Interviewer: The target is histidine-containing protein, transferase.6A: MKIFRKCDNMIMINLDCLETASKLVSMCEKYKDQMDMDVIYGRYVIDACSILAVTSLVGNIVKIQANCNDNSSLQSLKNDIISIGGWVPIQFKKE

The starting antibody Fv, numbered sequentially along each chain: VH: QVQLKESGPGLVAPSQSLSITCTVSGFSLTDKDINWVRQPPGKGLEWLGMISSSGSTTYNSALKSRLSISKDNSKSQVFLKMNSLHTDDTARYYCARSEDQFLLYWGQGTTLTVSS VL: DIQMTQSPASLSASVGETVTITCRASGNTSYYVAWYQQKQGKSPQLLVYYITSLLDGVPSRFSGSGSGTQYSLKINSLQPEDFGSYYCQHSDNYRITFGGGTKLEIK

Modelled complex:
């Protein structure tokens, strides 16, 4: 059954070091009560608030996906993640 | 394949109401946001508003009092309603699907003329 | 809401020339800046998003740049198919604002 909420936004970030990973987790923790946030790497889908899981992905480019109905909170999360550094713009593909 | 197509009345008298329908195919309205944009003849683009995948709406602040956007997910239709029309509302009206607030897919547009 | 002041309003150039179109925002913007091309009688088409990212299929002679309040679209080695109108876009919190547009005519 498909989720009917608009929250399928993705931001890509290069987790180049532990500091970047730690900053990502800290930023996602701010939004824990407002939305679900996952880090996606290949087949791995992990909780963006899990410091141990996120740091295990250091050295890789990962996607962050958030699920919420509040556009303001979603935009705020996106801006915060971009401010960490290492942001990688998603390449849109025409369907 | 993703497609959007606008249909509307073509000609409407001043002070009356406009209703334009955007019919989409190739995707579900529960997954994507739909925006409305208009363009008066020979002039630029003006964003009117959007309806999100969840059904929440946001409007151009200058036009908010006259605009209403709604949708029927099961019919794959998005509706633009505008009240109290003036001749200045004469324009080509587009619906467009956004990807992260960028308008990637556009309909062909439908022309509205407001004239007595 | 942030206003986008686009310049020039019209521009005439020859094939092979390089042209630059600019947009100035009334306040600081984020990466949510885009450029659209609209050929005569057609719907607008996205060219550039996230300030600098080219949509797949857009020729590499197009490039976007900018930060803060100043943004530019550059077209190198202008081709006959490039004439038409160009619009910058800013969005903030899912609200979209377009620049006033630039009509590019080929001599």
């Amino acid at each position: 059954m498909k989720i009917f909420r608009k929250c399928d936004n993705m931001i890509m970030i290069n987790l180049d070091c532990l500091e970047t990973a730690s900053k990502l987790v800290s930023m996602c923790e701010k939004y824990k009560d407002q939305m679900d946030m996952d880090v996606i790497y290949g087949r791995y889908v992990i909780d963006a608030c899990s410091i141990l899981a996120v740091t295990s992905l250091v050295g890789n480019i990962v996607k962050i996906q958030a699920n919420c109905n509040d556009n303001s909170s979603l935009q705020s999360l996106k801006n915060d993640i971009i401010s960490i550094g290492g942001w990688v713009p998603i390449q849109f593909k025409k369907e | 394949q993703v497609q959007l197509k606008e249909s509307g009345p073509g000609l409407v008298a001043p002070s009356q109401s406009l209703s334009i329908t955007c019919t989409v195919s190739g995707f579900s309205l529960t997954d994507k946001d739909i925006n409305w944009v208009r363009q008066p003849p020979g002039k630029g683009l003006e964003w009117l508003g959007m309806i999100s995948s969840s059904g929440s709406t946001t409007y151009n602040s200058a036009l908010k009092s006259r605009l209403s956007i709604s949708k029927d997910n099961s019919k794959s239709q998005v509706f633009l309603k505008m009240n109290s029309l003036h001749t200045d509302d004469t324009a080509r009206y587009y619906c467009a699907r956004s990807e992260d607030q960028f308008l990637l897919y556009w309909g062909q547009g439908t022309t509205l003329t407001v004239s007595s | 809401d942030i206003q986008m002041t686009q310049s020039p309003a019209s521009l005439s150039a020859s094939v092979g020339e390089t042209v630059t179109i600019t947009c100035r925002a009334s306040g600081n913007t984020s990466y949510y800046v885009a450029w659209y091309q609209q050929k005569q009688g057609k719907s607008p088409q996205l060219l550039v998003y996230y300030i600098t990212s080219l949509l797949d299929g857009v020729p590499s002679r197009f490039s976007g740049s900018g930060s803060g309040t100043q943004y530019s679209l550059k077209i190198n080695s202008l081709q006959p198919e490039d004439f038409g109108s160009y619009y910058c876009q800013h969005s903030d919190n899912y609200r979209i604002t377009f620049g006033g547009g630039t009509k590019l005519e080929i001599k």

Designer: All structures and binding changes here are computed predictions, not measurements.

Interviewer: Does heavy D31A + light Y32Q bind more tightly or more loosely than the starting design?

Designer: More loosely, by prediction. Heavy position 31, in CDR-H1, has no steady contact either way. Light Y32, in CDR-L1, grazes target Q75 and K78; glutamine does not, and light Y94 loses its hydrogen bond to K78. Neither change is isolated.

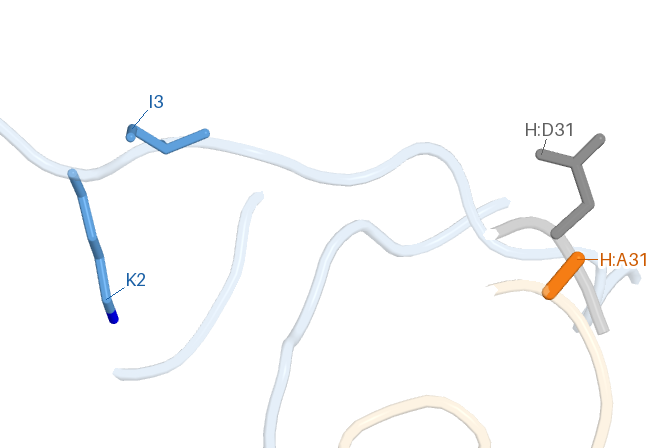
Heavy D31A near target K2 and I3, with the old side chain gray, the new orange and the target blue. Here and below, any dashes link polar atoms that lie close in one sampled model; only those that persist from model to model count as bonds in the text.

Interviewer: Does light Y94L, in CDR-L3, strengthen binding?

Designer: No, predicted binding weakens. Tyrosine hydrogen-bonds to target N9 and K78 and rests against N71. Leucine touches N71 and Q75 but lacks the ring and hydroxyl, either of which may matter.

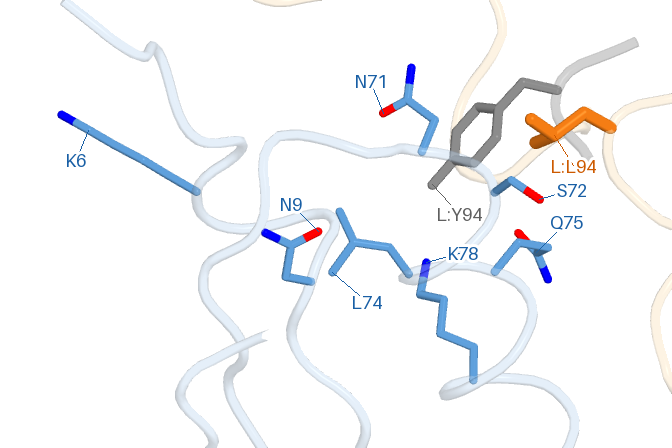
Light Y94L near target N9, N71, Q75 and K78.

Interviewer: True or false: light Y32V + Y94D boosts affinity.

Designer: False; predicted affinity falls sharply. Two aromatic side chains facing the target's N71–K78 helix become short ones, but no reliable pose emerges to show what is lost.

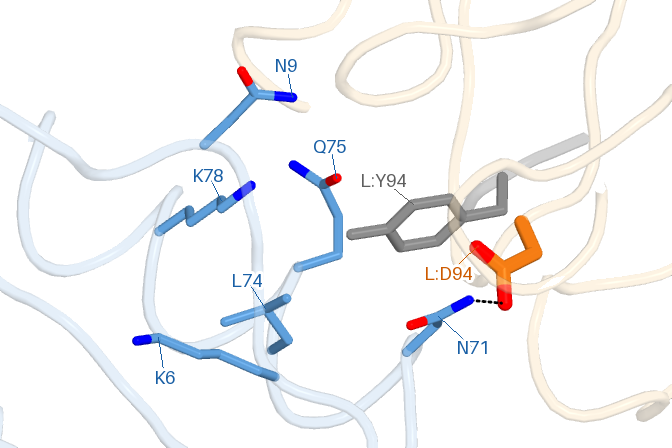
Light Y94D near target N9, N71 and K78.

Interviewer: Is heavy S54N + light Y94F a gain, a loss or neutral?

Designer: Neutral, as modelled. In CDR-H2, asparagine turns a glancing contact into a hydrogen bond with the target's N69 backbone. Phenylalanine gives up tyrosine's hydrogen bonds but stays against target N71. The ring may suffice, or the changes may offset each other.

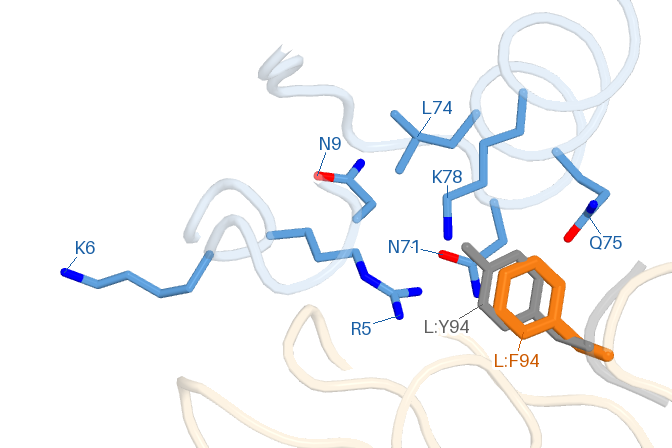
Light Y94F near target N9, N71 and K78.

Interviewer: Is heavy S54N + light D56W tighter or looser?

Designer: Tighter, by prediction, and it becomes the running best. In CDR-L2, aspartate only brushes target Q91 and F92, whereas tryptophan's broad ring lies against F92, K93 and K94. Heavy N54 merely grazes target C68 and N69 here. The added packing is a plausible cause, though it is not isolated.

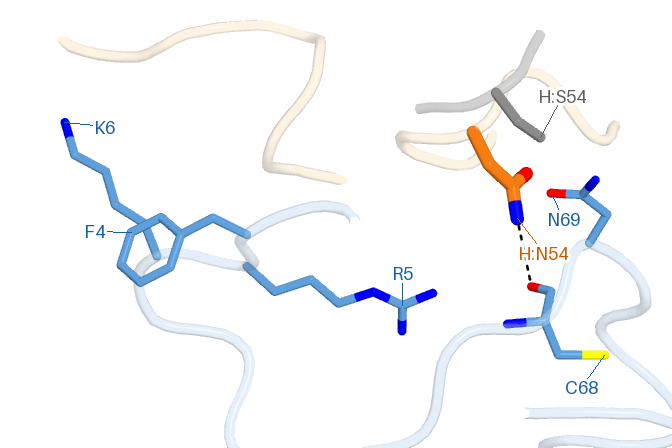
Heavy S54N near target C68 and N69.

Interviewer: Does heavy E99W + light W56Q bind more strongly than that?

Designer: No, predicted binding is much weaker. In CDR-H3, tryptophan removes a negative charge near target E95 and adds contacts with D8 and I90. But light Q56 keeps only target K93, and heavy F102 leaves F92. Thinner aromatic packing around F92 may outweigh the additions.

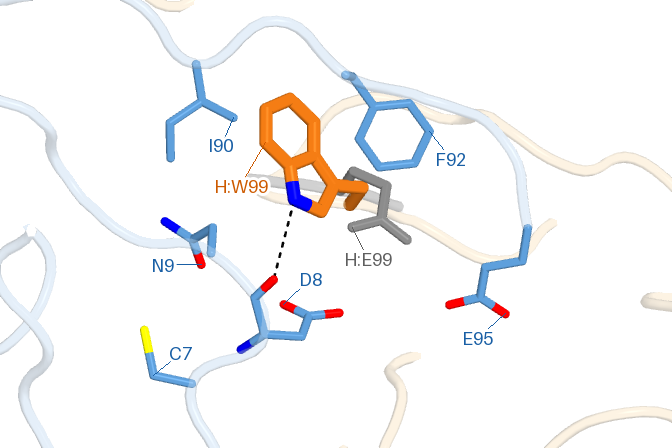
Heavy E99W near target D8, I90, F92 and E95.

Interviewer: True or false: light S53L, in CDR-L2, raises affinity.

Designer: False; predicted affinity stays about level. Serine skims target P89, and leucine skims P89 and I90, probably too lightly for its hydrophobicity to help.

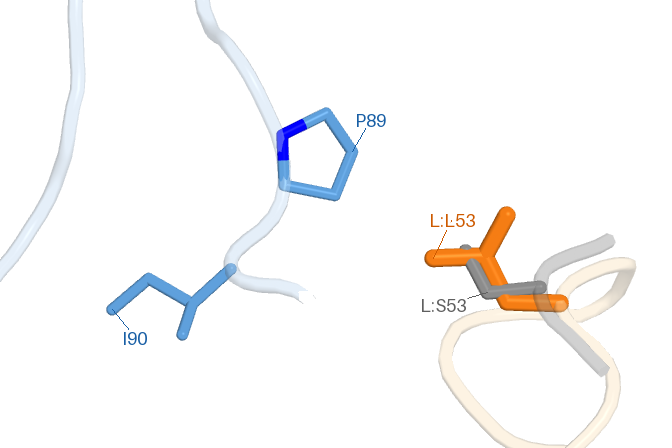
Light S53L beside target P89 and I90.

Interviewer: How would you label light Y49A + Y50V?

Designer: A large predicted loss. Light Y49, a framework residue, touches target F92 and hydrogen-bonds to its backbone, while light Y50, in CDR-L2, covers W87, P89, I90 and F92. Small side chains probably cannot span that hydrophobic patch, though the variant's pose is too uncertain to confirm this.

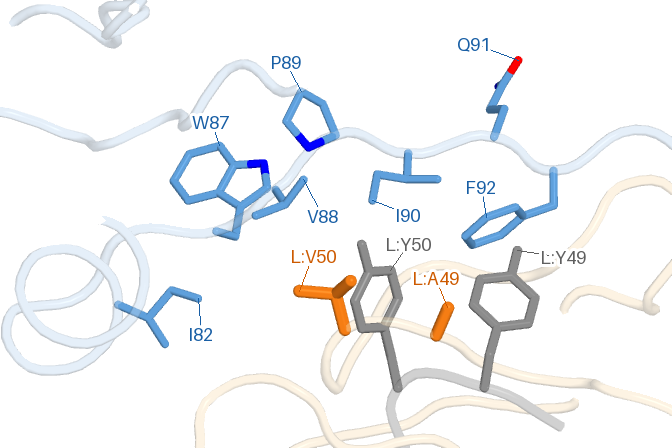
Light Y49A + Y50V near target W87, P89, I90 and F92.

Interviewer: Tighter or looser with heavy Y105K + light Y49F?

Designer: Much looser, by prediction. Heavy Y105, in CDR-H3, hydrogen-bonds to the target's E95 backbone, and light Y49 to the F92 backbone. Both replacements still touch those residues but lose the bonds, and light W56 slips off F92 and K93. The bonds may hold the target's tail in place.

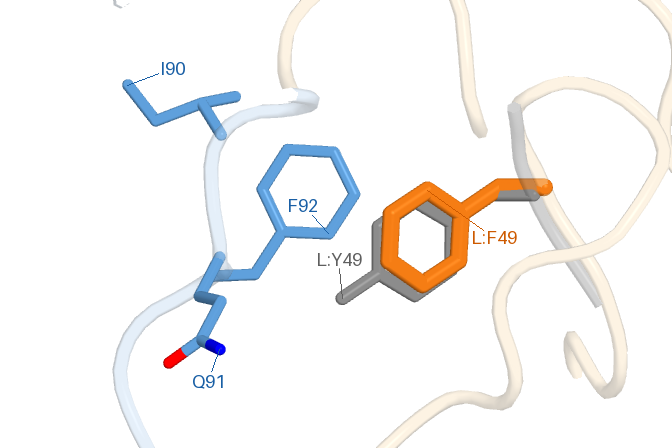
Light Y49F near target I90, Q91 and F92.

Interviewer: Does heavy D100Y + light Y94E strengthen binding?

Designer: No, it is predicted to weaken greatly. Heavy D100, in CDR-H3, forms a salt bridge with target K78, which light Y94 also hydrogen-bonds. Tyrosine cannot supply D100's charge, but without a dependable pose the cause stays uncertain.

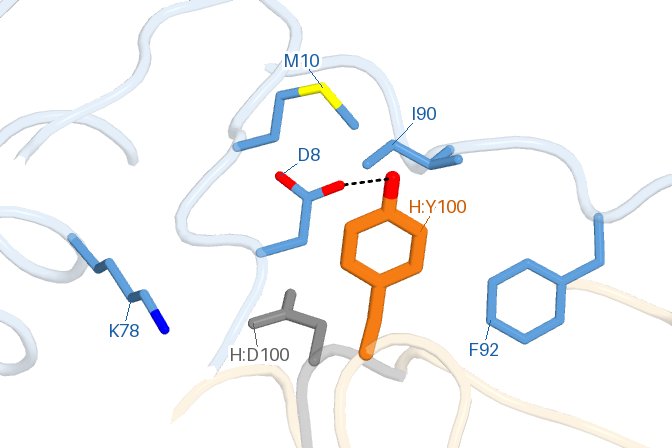
Heavy D100Y near target D8, K78 and F92.

Interviewer: True or false: heavy S56E + light T29V boosts affinity.

Designer: True, predicted affinity rises, and both carry forward. In CDR-H2, serine hardly reaches target N69 and N71; the longer glutamate lies against N71 and hydrogen-bonds to its backbone, despite the like charge of nearby D70. Light position 29, in CDR-L1, has no steady contact either way. The contacts suggest glutamate, but neither change is tested alone.

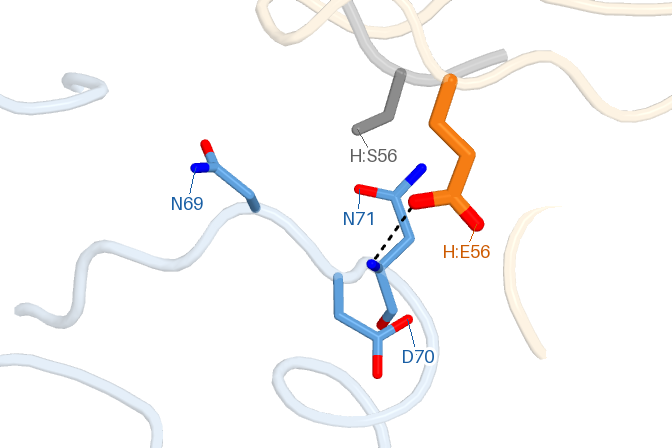
Heavy S56E beside target N69, D70 and N71.

Interviewer: Gain, loss or neutral for light Y31L, in CDR-L1?

Designer: Neutral in the prediction. Leucine sits against target I82 and W87 just as tyrosine does, so hydrophobic bulk seems sufficient.

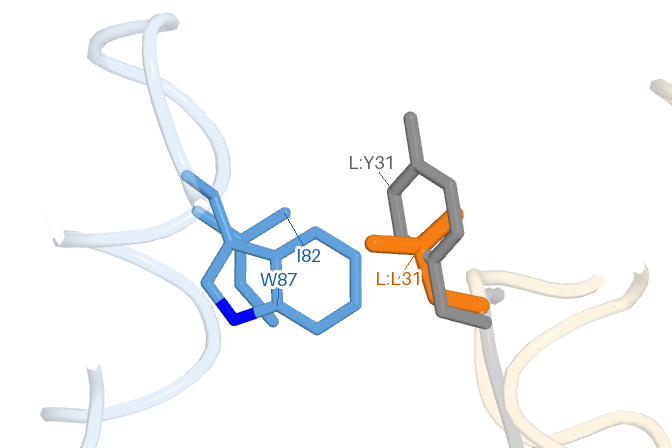
Light Y31L beside target I82 and W87.

Interviewer: Is heavy S52G, in CDR-H2, tighter or looser?

Designer: Neither; it is expected to bind about as well. Glycine loses serine's hydrogen bond to target N71, but heavy N54 forms one instead, which may compensate.

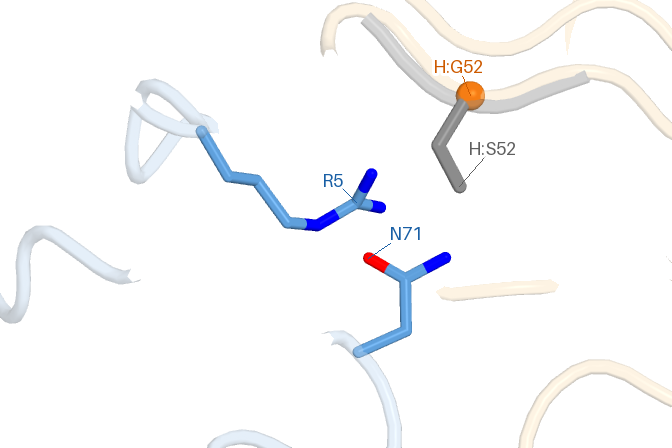
Heavy S52G near target R5 and N71.

Interviewer: Does heavy S52G + E56P give stronger binding?

Designer: No, modelled binding weakens. Glycine again gives up serine's bond, and proline loses glutamate's hydrogen bond and packing at target N71. Since S52G alone is neutral, proline is implicated, at least alongside glycine. It may also constrain the loop.

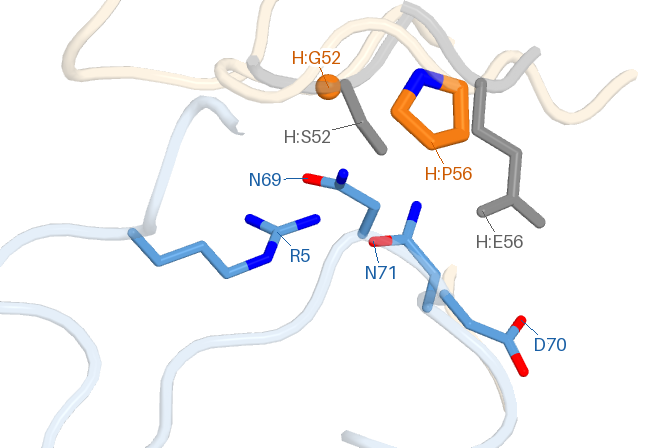
Heavy S52G + E56P near target R5, N69, D70 and N71.

Interviewer: True or false: light Y50H raises affinity.

Designer: True, predicted affinity goes up, making this the running best. Tyrosine by now touches only target W87 and P89. Histidine keeps both, adds I90 and hydrogen-bonds to its backbone, so a smaller ring with polar nitrogens seems to fit better. Elsewhere, heavy S53 gains a hydrogen bond to target K6, and heavy D100 reaches C7 and D8.

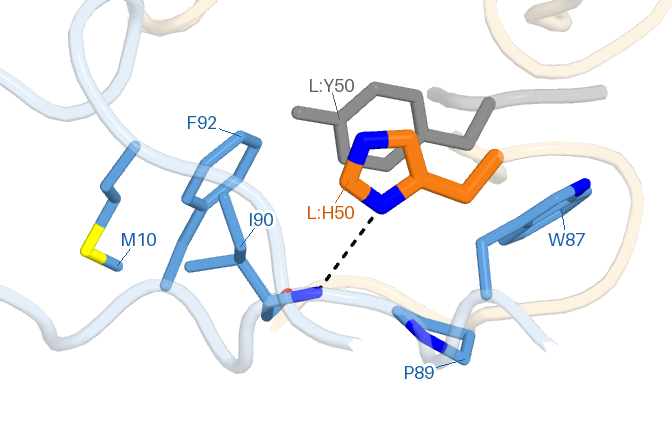
Light Y50H beside target W87, P89 and I90.

Interviewer: What label does heavy D31R get?

Designer: A large predicted loss. In the running best, heavy D31 now forms a salt bridge with target R5. Arginine makes no steady contact, and the new contacts with target K6, C7 and D8 disappear. Repulsion from this positively charged loop is a likely reason.

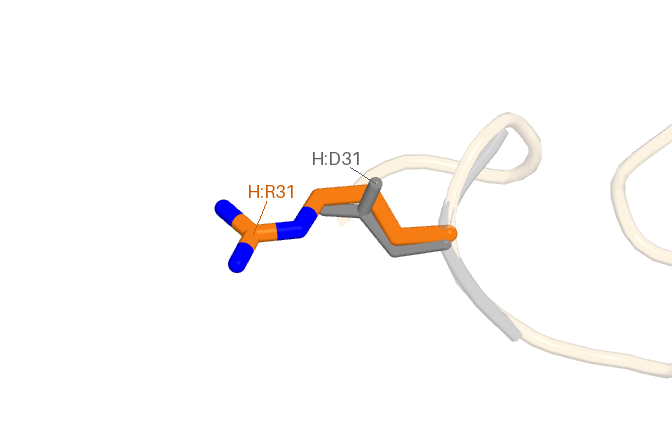
Heavy D31R, with the old binder laid onto the new pose.

Interviewer: Does light Y94S bind more tightly or more loosely?

Designer: More loosely, by prediction. Tyrosine here hydrogen-bonds to target D8 and rests against N71, while serine only grazes Q75. Serine has a hydroxyl too, so the ring's reach and surface probably matter, consistent with the leucine and phenylalanine variants.

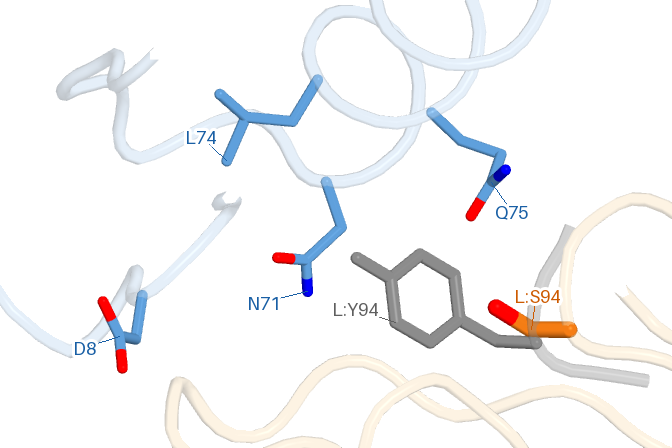
Light Y94S near target D8, N71 and Q75.

Interviewer: Does heavy Y105H + light Y31E strengthen binding?

Designer: No, predicted binding drops steeply. The changes replace the tyrosine bonded to the target's E95 backbone and put a charge where light Y31 meets hydrophobic I11, I82 and W87. Either could hurt, and no trustworthy pose separates them.

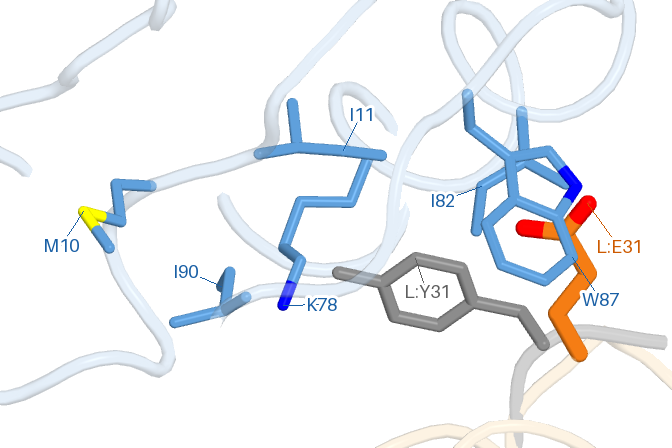
Light Y31E near target I11, I82 and W87, with the variant laid onto the earlier design's pose.

Interviewer: Which design is best overall?

Designer: The one carrying heavy S54N + S56E and light T29V + Y50H + D56W. It has a confidently modelled interface and is predicted to bind far better than the start.

Its sequence: VH: QVQLKESGPGLVAPSQSLSITCTVSGFSLTDKDINWVRQPPGKGLEWLGMISSNGETTYNSALKSRLSISKDNSKSQVFLKMNSLHTDDTARYYCARSEDQFLLYWGQGTTLTVSS VL: DIQMTQSPASLSASVGETVTITCRASGNVSYYVAWYQQKQGKSPQLLVYHITSLLWGVPSRFSGSGSGTQYSLKINSLQPEDFGSYYCQHSDNYRITFGGGTKLEIK

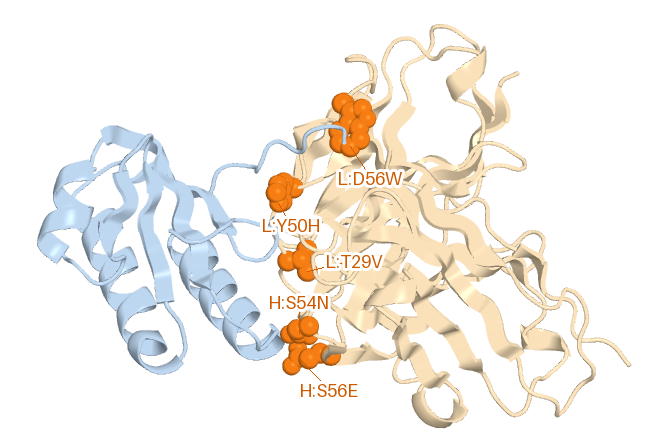
The final complex, with the target pale blue, the binder pale orange and side chains that differ from the start as orange spheres.

Interviewer: What does this target want from a binder?

Designer: The predictions favor rings along the target's W87–E95 stretch, some also hydrogen-bonding to its backbone: tyrosine at light 49 and heavy 105, histidine at light 50 and tryptophan at light 56. Light 31 suits tyrosine or leucine against target I82 and W87. Around target N71, they favor an aromatic at light 94 and glutamate at heavy 56. Aspartates at heavy 31 and 100 pair with target R5 and K78, while light 53 and heavy 52 each tolerate the change tried.

They disfavor positive charge at heavy 31 and leucine or serine at light 94. Less certainly, because these changes come in pairs, they argue against proline at heavy 56, charge at light 31 and stripping away the rings or backbone hydrogen bonds around target F92.